The target is a cupin domain-containing protein from Pseudomonadota, a member of a family known for its small β-barrel fold. The binder is a 73-residue minibinder, and each chain is numbered from its first residue.

Target sequence: MAIPHTHPGQPVDIAAAVAAGALSATALFKSRDLEVIRLLIPAGKGLPPHRVPGEITVQCVSGQIEIGLDGESAQLAPGQLLYLTGDAMHSVLAITDACALVTIALQAPSTVL

Starting binder sequence: NNYGYIAGLSPDEVVAKLQELKYFLEDNGLKAEDLSPSEYKRILEEHGDFKPESEEDLREFLKEFRKFLEENQ

Predicted starting complex, target first:
């Protein structure tokens, strides 16, 4: 079920239960420059290694998350945030049922003039 | 595994939606090659929180999904 994007100045509830066995990605809002996605990740599931052009942060809201980094890993617990530069290879693994916020710096279309 | 903007989705949205769909097929014992575009559309809308705005957007997303499956077996 898609939820409506929030509007500037309007709070949005983040907390949600992980549905049985289902990974869920929901955009809470998307503006010209920013997008915030809520990830609900069942234990043992996650995202494969990938890279994207914009900078991102991953904030753990609940549960325990492991972020794979090229040759290393980082553990995120509630209240912790990880910053990644553009094109940084990373993966996501939920150690327990987890909720994360991904903030994405969106790239504007190339405008030379 | 380098992702850009497709079907109205930002690159991180793309990766998350592709993985979500892959898990859905696996969890339900479905084979990707056995589903029609209309069946994919129903799955994405009902379970994936994603409604492609056009047939072209759906086709673009499904093309990327097939590549994703090959890369992440």

The starting design lay against the target's strands and neighboring loops. Its N-terminal loop ran beside the target's His50 and Arg51, with backbone hydrogen bonds from Asn1 and Tyr3 to Arg51. Its first helix supplied most of the remaining contacts: Asp12 lay against Val52 and Ile104, Glu13 formed a salt bridge with Lys30, Tyr23 covered Leu23 and Lys45, and Asp27 formed a salt bridge with Lys45. From the third helix and the C-terminal tail, Phe68 and Asn72 touched the target's Pro48. The structures and the binding outcomes alike are predictions computed from models of the two proteins together, not measurements.

The first variant combined histidine in place of Asn2, tyrosine in place of Asp12, methionine in place of Glu20 and glutamate in place of His47. Together they were predicted to be advantageous, and this variant became the reference. On the first helix, Asp12 had touched only Val52 and Ile104; Tyr12 also reached Ile37, Leu47, His50, His90 and Val102, with hydrogen bonds to both histidines. In the loop, His2 kept contact with Arg51 and added a hydrogen bond to Asp87. Met20 still met the target's Leu23, while residue 47 touched nothing steadily before or after. An aromatic ring probably suits this largely hydrophobic patch better than a charged aspartate, though the four changes were not separated.

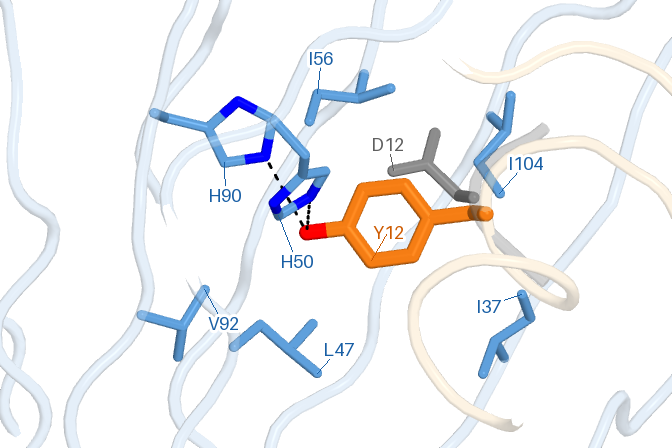
Tyrosine (orange) in place of Asp12 (gray), with the target's Ile37, Leu47, His50, Ile56, His90, Val92 and Ile104 in blue. Each close-up shows one of several predicted models, with close polar atoms joined by dashes; a bond that most other predictions lack is treated as absent in the text.

The next variant placed glutamine at His2, histidine at Tyr12, leucine at Gln19 and tryptophan at Tyr23. The set was predicted to be severely damaging, so the reference stood. The model gave no trustworthy placement of the binder, leaving no new contacts to interpret. In the reference, Tyr12 filled the hydrophobic patch, Gln19 touched Leu47 and Pro48, and Tyr23 covered Leu23 and Lys45. Histidine is smaller and more polar than tyrosine and may have filled the patch less well, but the blame cannot be assigned.

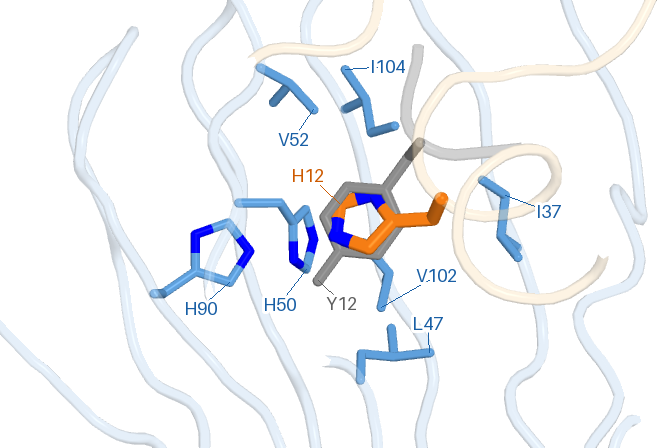
Histidine in place of Tyr12, near the target's Ile37, Leu47, His50, Val52, His90, Val102 and Ile104.

Another variant carried phenylalanine in place of Tyr3, alanine in place of Tyr5, tyrosine in place of Glu13 and alanine in place of Val15. It was predicted to be harmful, and the reference was kept. Phe3 preserved the loop's contacts with His50 and Arg51, and Tyr5 had little contact to lose. On the helix, Tyr13 gave up the salt bridge with Lys30 for packing against Ala25, Thr26, Ala27 and Ile37. Ala15 made only slight contact with Leu47 and His50; its smaller side chain may have contributed to the loss.

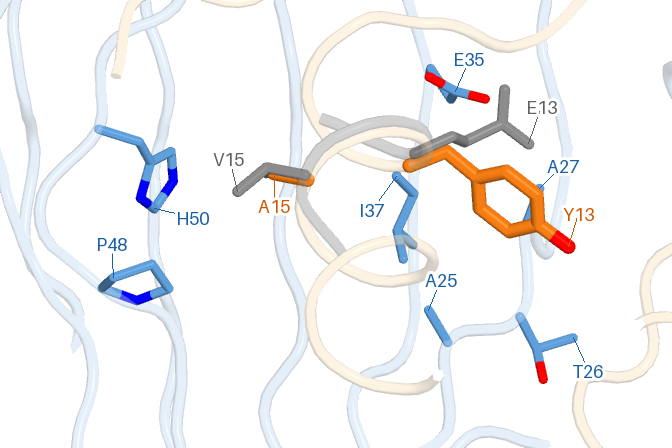
Tyrosine in place of Glu13 and alanine in place of Val15, with the target's Ala25, Thr26, Ala27, Glu35, Ile37, Pro48 and His50.

The following variant joined glutamine in place of His2, isoleucine in place of Tyr3, phenylalanine in place of Ala16 and serine in place of Asp49. This combination, too, was predicted to be damaging and was not carried forward. Gln2 held both of the histidine's contacts, with Arg51 and Asp87. Ile3 kept its backbone bond to Arg51 but left His50, and Ser49 lost touch with the target's Ala2. On the helix, Phe16 gained broad packing on Leu23, Ser24, Ala25, Leu39 and Leu47. Yet Tyr12 lost His90, and Lys17 lost its hydrogen bond to the backbone of Ala25; the bulkier residue 16 may have pushed its neighbors aside.

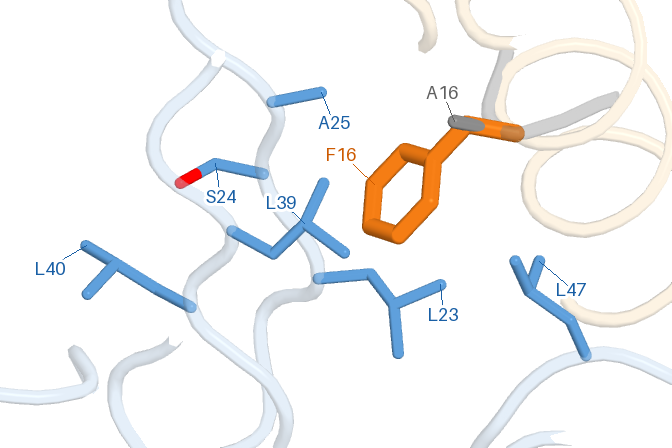
Phenylalanine in place of Ala16, beside the target's Leu23, Ser24, Ala25, Leu39, Leu40 and Leu47.

Next came asparagine in place of His2, phenylalanine in place of Tyr12, arginine in place of Glu13 and aspartate in place of Tyr23. The prediction was again harmful, leaving the reference unchanged. Asn2 lost the bond to Asp87. Phe12 lost both histidine hydrogen bonds but still packed on Ile37, Leu47, Val102 and Ile104, adding Leu39. Arg13 exchanged the salt bridge with Lys30 for contact with Ile37. Farther along the helix, Asp23 kept Lys45 but lost Leu23 and the backbone of Gly46. A small, charged aspartate is probably a poor stand-in for tyrosine against Leu23, although it was not tested alone.

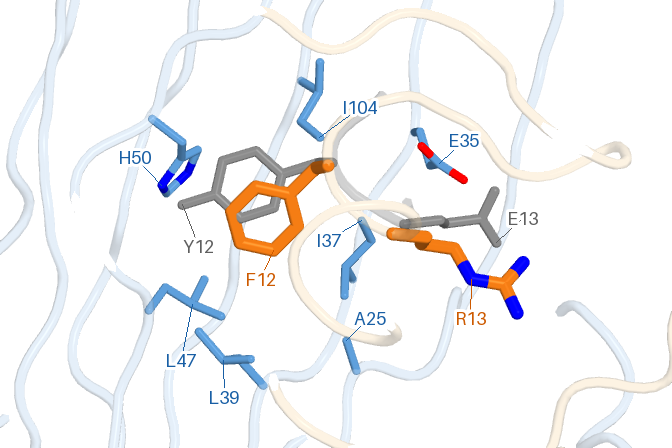
Phenylalanine in place of Tyr12 and arginine in place of Glu13, near the target's Ala25, Glu35, Ile37, Leu39, Leu47, His50 and Ile104.

A further variant had glutamate in place of Tyr3, leucine in place of Glu13, glutamate in place of Lys17 and tryptophan in place of Gln19. It was predicted to be strongly damaging, and the reference remained in place. Leu13 packed on Ala25 and Ile37, and Trp19 retained Leu47 and Pro48. Glu17, however, lost the hydrogen bond to the backbone of Ala25, and Glu3 lost all steady contact. Asn1 and His2 also released Arg51, and His2 released Asp87. Replacing an aromatic ring with a charged side chain at position 3 may have helped loosen this loop.

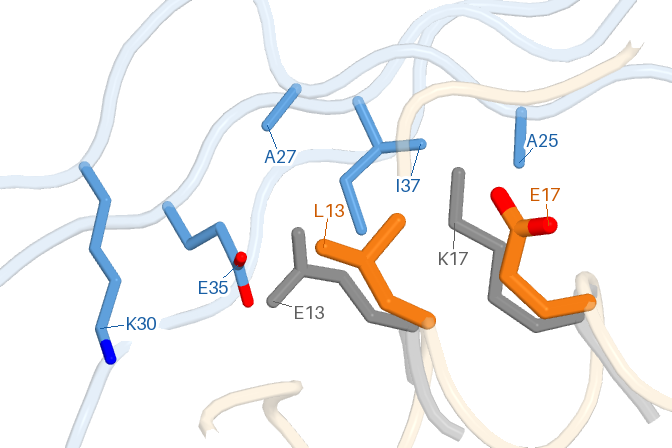
Leucine in place of Glu13 and glutamate in place of Lys17, with the target's Ala25, Ala27, Lys30, Glu35 and Ile37.

One variant made a single substitution, glycine in place of Glu13. It was predicted to be tolerated, with essentially no change, and the reference was retained. Glu13 had bridged to Lys30 while lying against Glu35; Gly13 left only a slight contact with Ile37. The attraction to Lys30 was perhaps offset by the like charge of Glu35, which would explain why losing both cost so little.

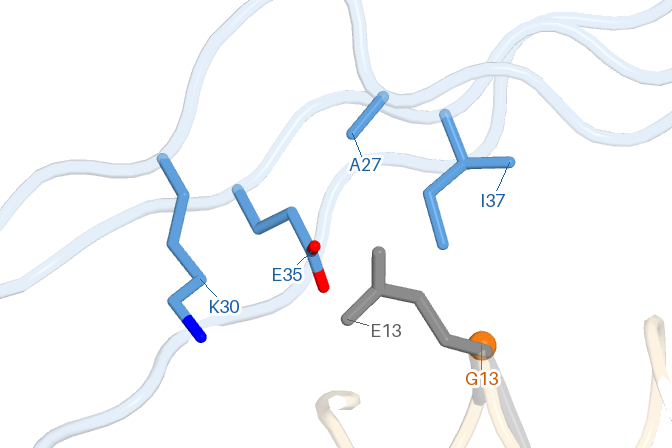
Glycine in place of Glu13, near the target's Ala27, Lys30, Glu35 and Ile37.

Four substitutions followed: phenylalanine in place of Tyr3, arginine in place of Ser10, asparagine in place of Glu13 and asparagine in place of Asp27. The outcome was predicted to be severely harmful, and the reference held. Phe3 lost its contacts, as did Asn1 and His2 with Arg51; residues 7 to 10 met that arginine instead. Arg10 lost the serine's hydrogen bond to Glu35, and Asn13 barely reached the target. On the helix, Asn27 lost the salt bridge with Lys45. Uncharged asparagine cannot form that bridge, which may account for part of the decline.

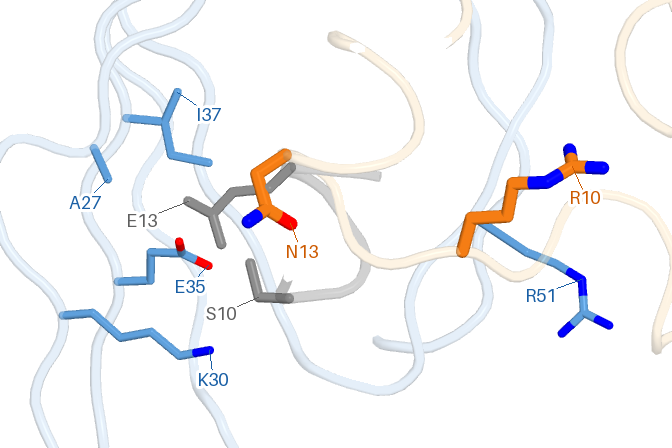
Asparagine in place of Glu13 and arginine in place of Ser10, with the target's Ala27, Lys30, Glu35, Ile37 and Arg51.

On the third helix, methionine was tried in place of Phe68, alone. The substitution was predicted to be damaging, so the reference was not replaced. Phe68 had packed on Pro48; Met68 made no steady contact. Val15 moved onto Pro48, but Tyr3 lost its backbone bond to Arg51, Pro11 lost Pro53 and Glu13 lost its salt bridge. The flat aromatic ring was probably a better partner for the proline than methionine's flexible chain.

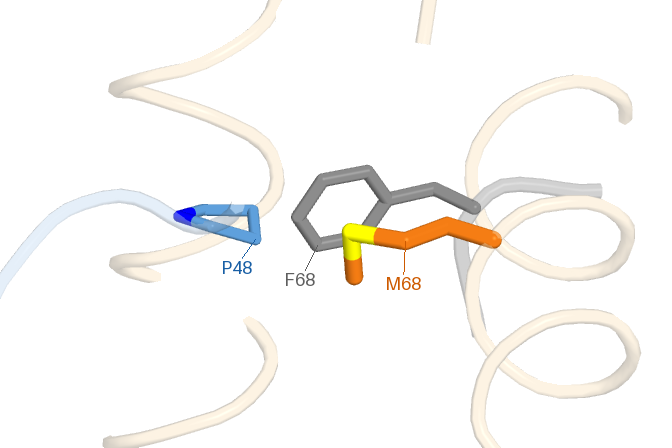
Methionine in place of Phe68, near the target's Pro48.

In the C-terminal tail, aspartate replaced Asn72 as the only change. This was predicted to be harmful, and the reference stayed. Asn72 had rested on Pro48, whereas Asp72 made no steady contact, even as Val15 gained the proline. The two side chains are similar in size, so the added negative charge may be what made this nonpolar neighbor less suitable.

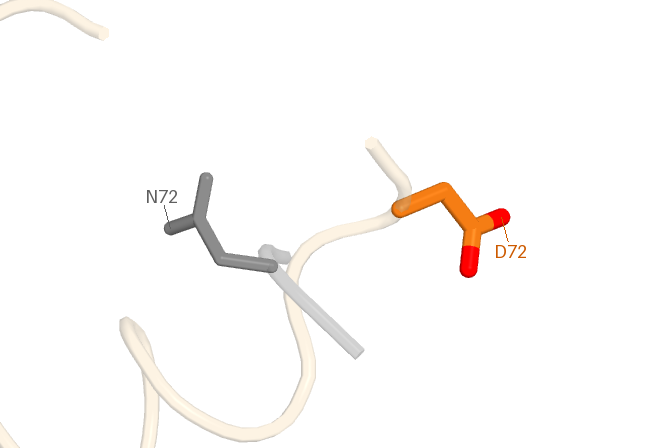
Aspartate in place of Asn72, with the old binder laid onto the new pose and no target residue close enough to be drawn.

Position 68 was revisited with asparagine in place of Phe68, again alone. It was predicted to be damaging and was set aside. Asn68 no longer reached Pro48. Although Val15 gained Leu47, His2 lost its bond to Asp87, Tyr3 lost its backbone bond to Arg51 and Tyr12 lost His90. A small, polar amide probably cannot replace the hydrophobic surface of phenylalanine.

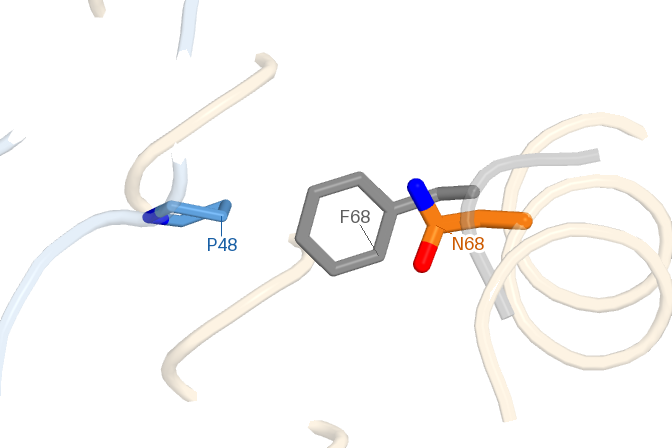
Asparagine in place of Phe68, near the target's Pro48.

At the start of the first helix, the next variant put glycine in place of Pro11, with no other change. It was predicted to be helpful and became the new reference. Pro11 had packed on Val52 and Pro53, while Gly11 only grazed Val52, so the direct contacts alone do not explain the gain. His2 did gain contact with Val52; the smaller glycine may have left room for it.

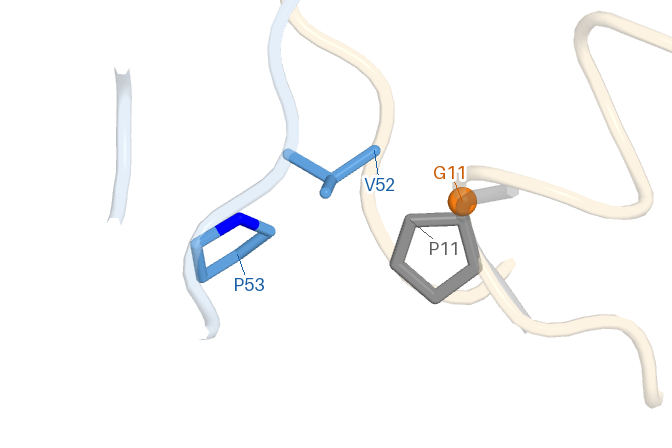
Glycine in place of Pro11, with the target's Val52 and Pro53.

The updated reference was then given methionine in place of His2, leucine in place of Ser10, valine in place of Tyr12 and tryptophan in place of Gln19. The combination was predicted to be profoundly damaging, and the reference was unchanged. No reliable arrangement emerged, so the new contacts cannot be read. Tyr12 had packed on Leu47, His50, Val52, His90, Val102 and Ile104, with hydrogen bonds to both histidines. Valine has neither the aromatic ring nor the hydroxyl, a plausible contribution to the failure, but the other three changes could also matter.

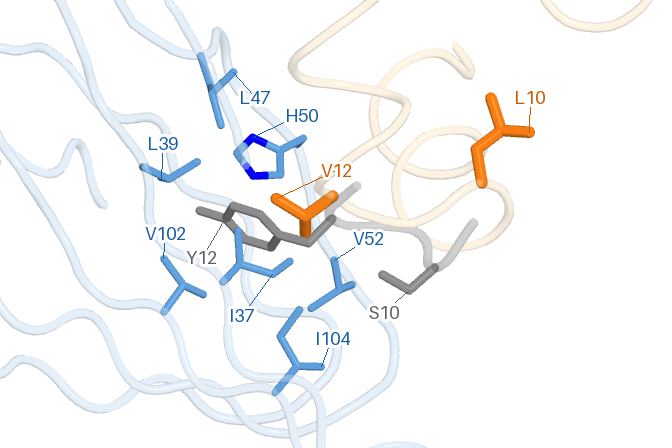
Valine in place of Tyr12 and leucine in place of Ser10, near the target's Ile37, Leu39, Leu47, His50, Val52, Val102 and Ile104.

Another four-part variant used arginine in place of Tyr3, tryptophan in place of Tyr12, glutamate in place of Asp27 and asparagine in place of Asp49. It was predicted to be highly harmful, and the reference persisted. Trp12 retained most of the tyrosine's packing and both histidine hydrogen bonds, Glu27 preserved the salt bridge with Lys45, and Asn49 gained bonds to Ala2 and Thr26. In the loop, Arg3 left His50 and Arg51 for Leu106 and Gln107, while Asn1 and His2 also lost Arg51. Repulsion between Arg3 and the target's Arg51 may have contributed.

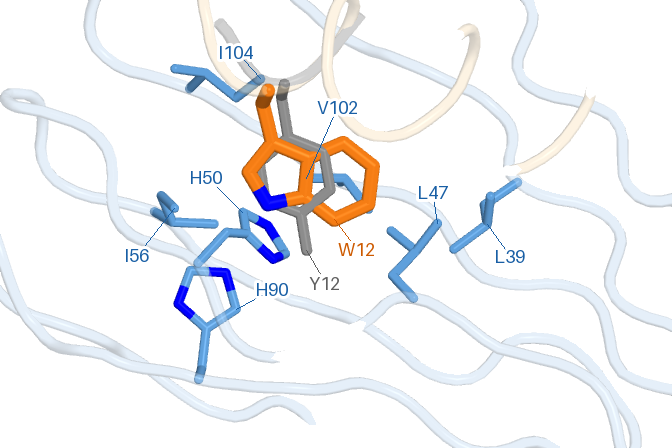
Tryptophan in place of Tyr12, with the target's Leu39, Leu47, His50, Ile56, His90, Val102 and Ile104.

At the N-terminus, phenylalanine was substituted for Asn1 alone. The change was predicted to be damaging, and the reference was kept. Phe1 retained the backbone bond to Arg51 but lost the asparagine's contact with Met89. Tyr12 gained Ile56, while His2 lost Val52. The larger ring may have disturbed the neighboring histidine.

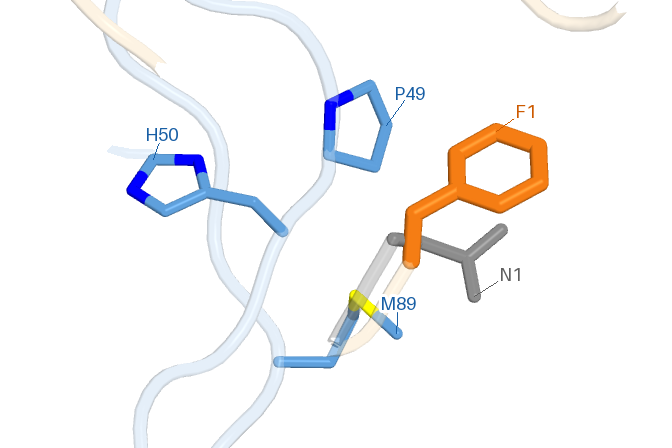
Phenylalanine in place of Asn1, near the target's Pro49, His50 and Met89.

Finally, phenylalanine replaced Tyr12 without other changes. It was predicted to be harmless, roughly equal to the reference, and was not carried forward. Phe12 gave up both histidine hydrogen bonds and the packing on His50, Val52 and His90, but kept Leu47, Val102 and Ile104 and added Leu39. Gly8 also gained a backbone hydrogen bond to Lys30. The ring's hydrophobic packing probably matters more here than the hydroxyl.

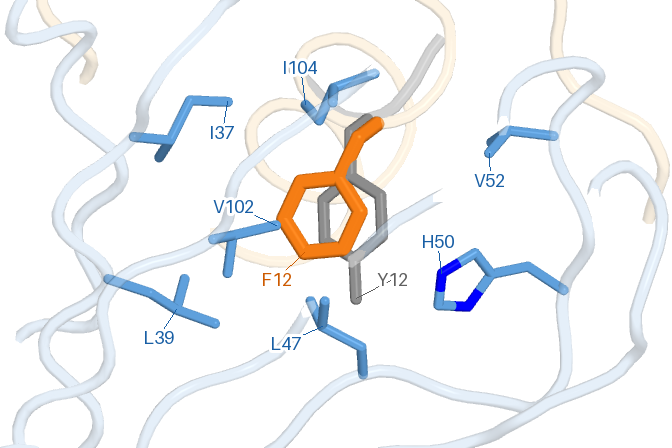
Phenylalanine in place of Tyr12, with the target's Ile37, Leu39, Leu47, His50, Val52, Val102 and Ile104.

The best design overall was the reference carrying His2, Gly11, Tyr12, Met20 and Glu47, predicted to be far better than the starting design.

Final binder sequence: NHYGYIAGLSGYEVVAKLQMLKYFLEDNGLKAEDLSPSEYKRILEEEGDFKPESEEDLREFLKEFRKFLEENQ

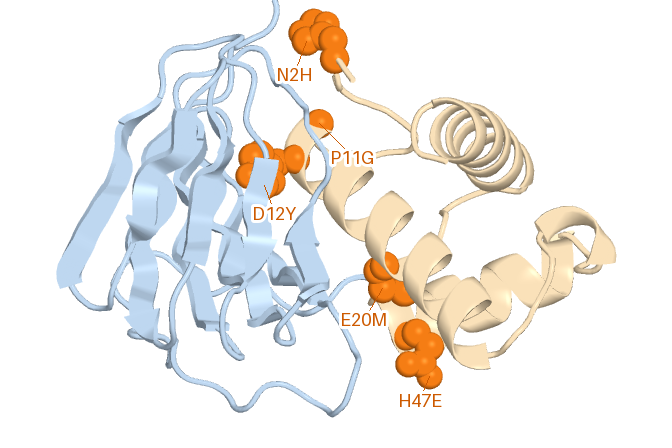
The whole final complex, with the target pale blue, the binder pale orange and the side chains that differ from the start shown as orange spheres.

For this target, the predictions favor an aromatic residue at position 12, set among Leu47, Val102 and Ile104. Tyrosine and phenylalanine were nearly interchangeable there when compared directly. Histidine, valine and tryptophan appeared only in failed combinations, so their individual costs remain open.

The N-terminal loop should stay along Arg51. Asn1 was favored over phenylalanine, and glycine over proline at position 11. His2 can reach Arg51, Val52 and Asp87, but its own contribution was never isolated. An aromatic residue at position 3 can rest on His50; glutamate and arginine there both coincided with large losses, making charge a risk rather than a proven fault.

Near Pro48, the clearest preferences are phenylalanine at position 68, over methionine or asparagine, and uncharged asparagine at position 72, over aspartate. Along the first helix, Tyr23 against Leu23 and Lys45, and an acidic residue at position 27 facing Lys45, are sensible features to retain, though neither was tested alone. Position 13 is more forgiving: its salt bridge with Lys30 could be lost to glycine with little predicted effect. More contact is not automatically better, since Phe16 packed widely in a variant that still lost ground. The safest course is to keep the hydrophobic center filled and the loop in place, and to avoid new charge beside Pro48.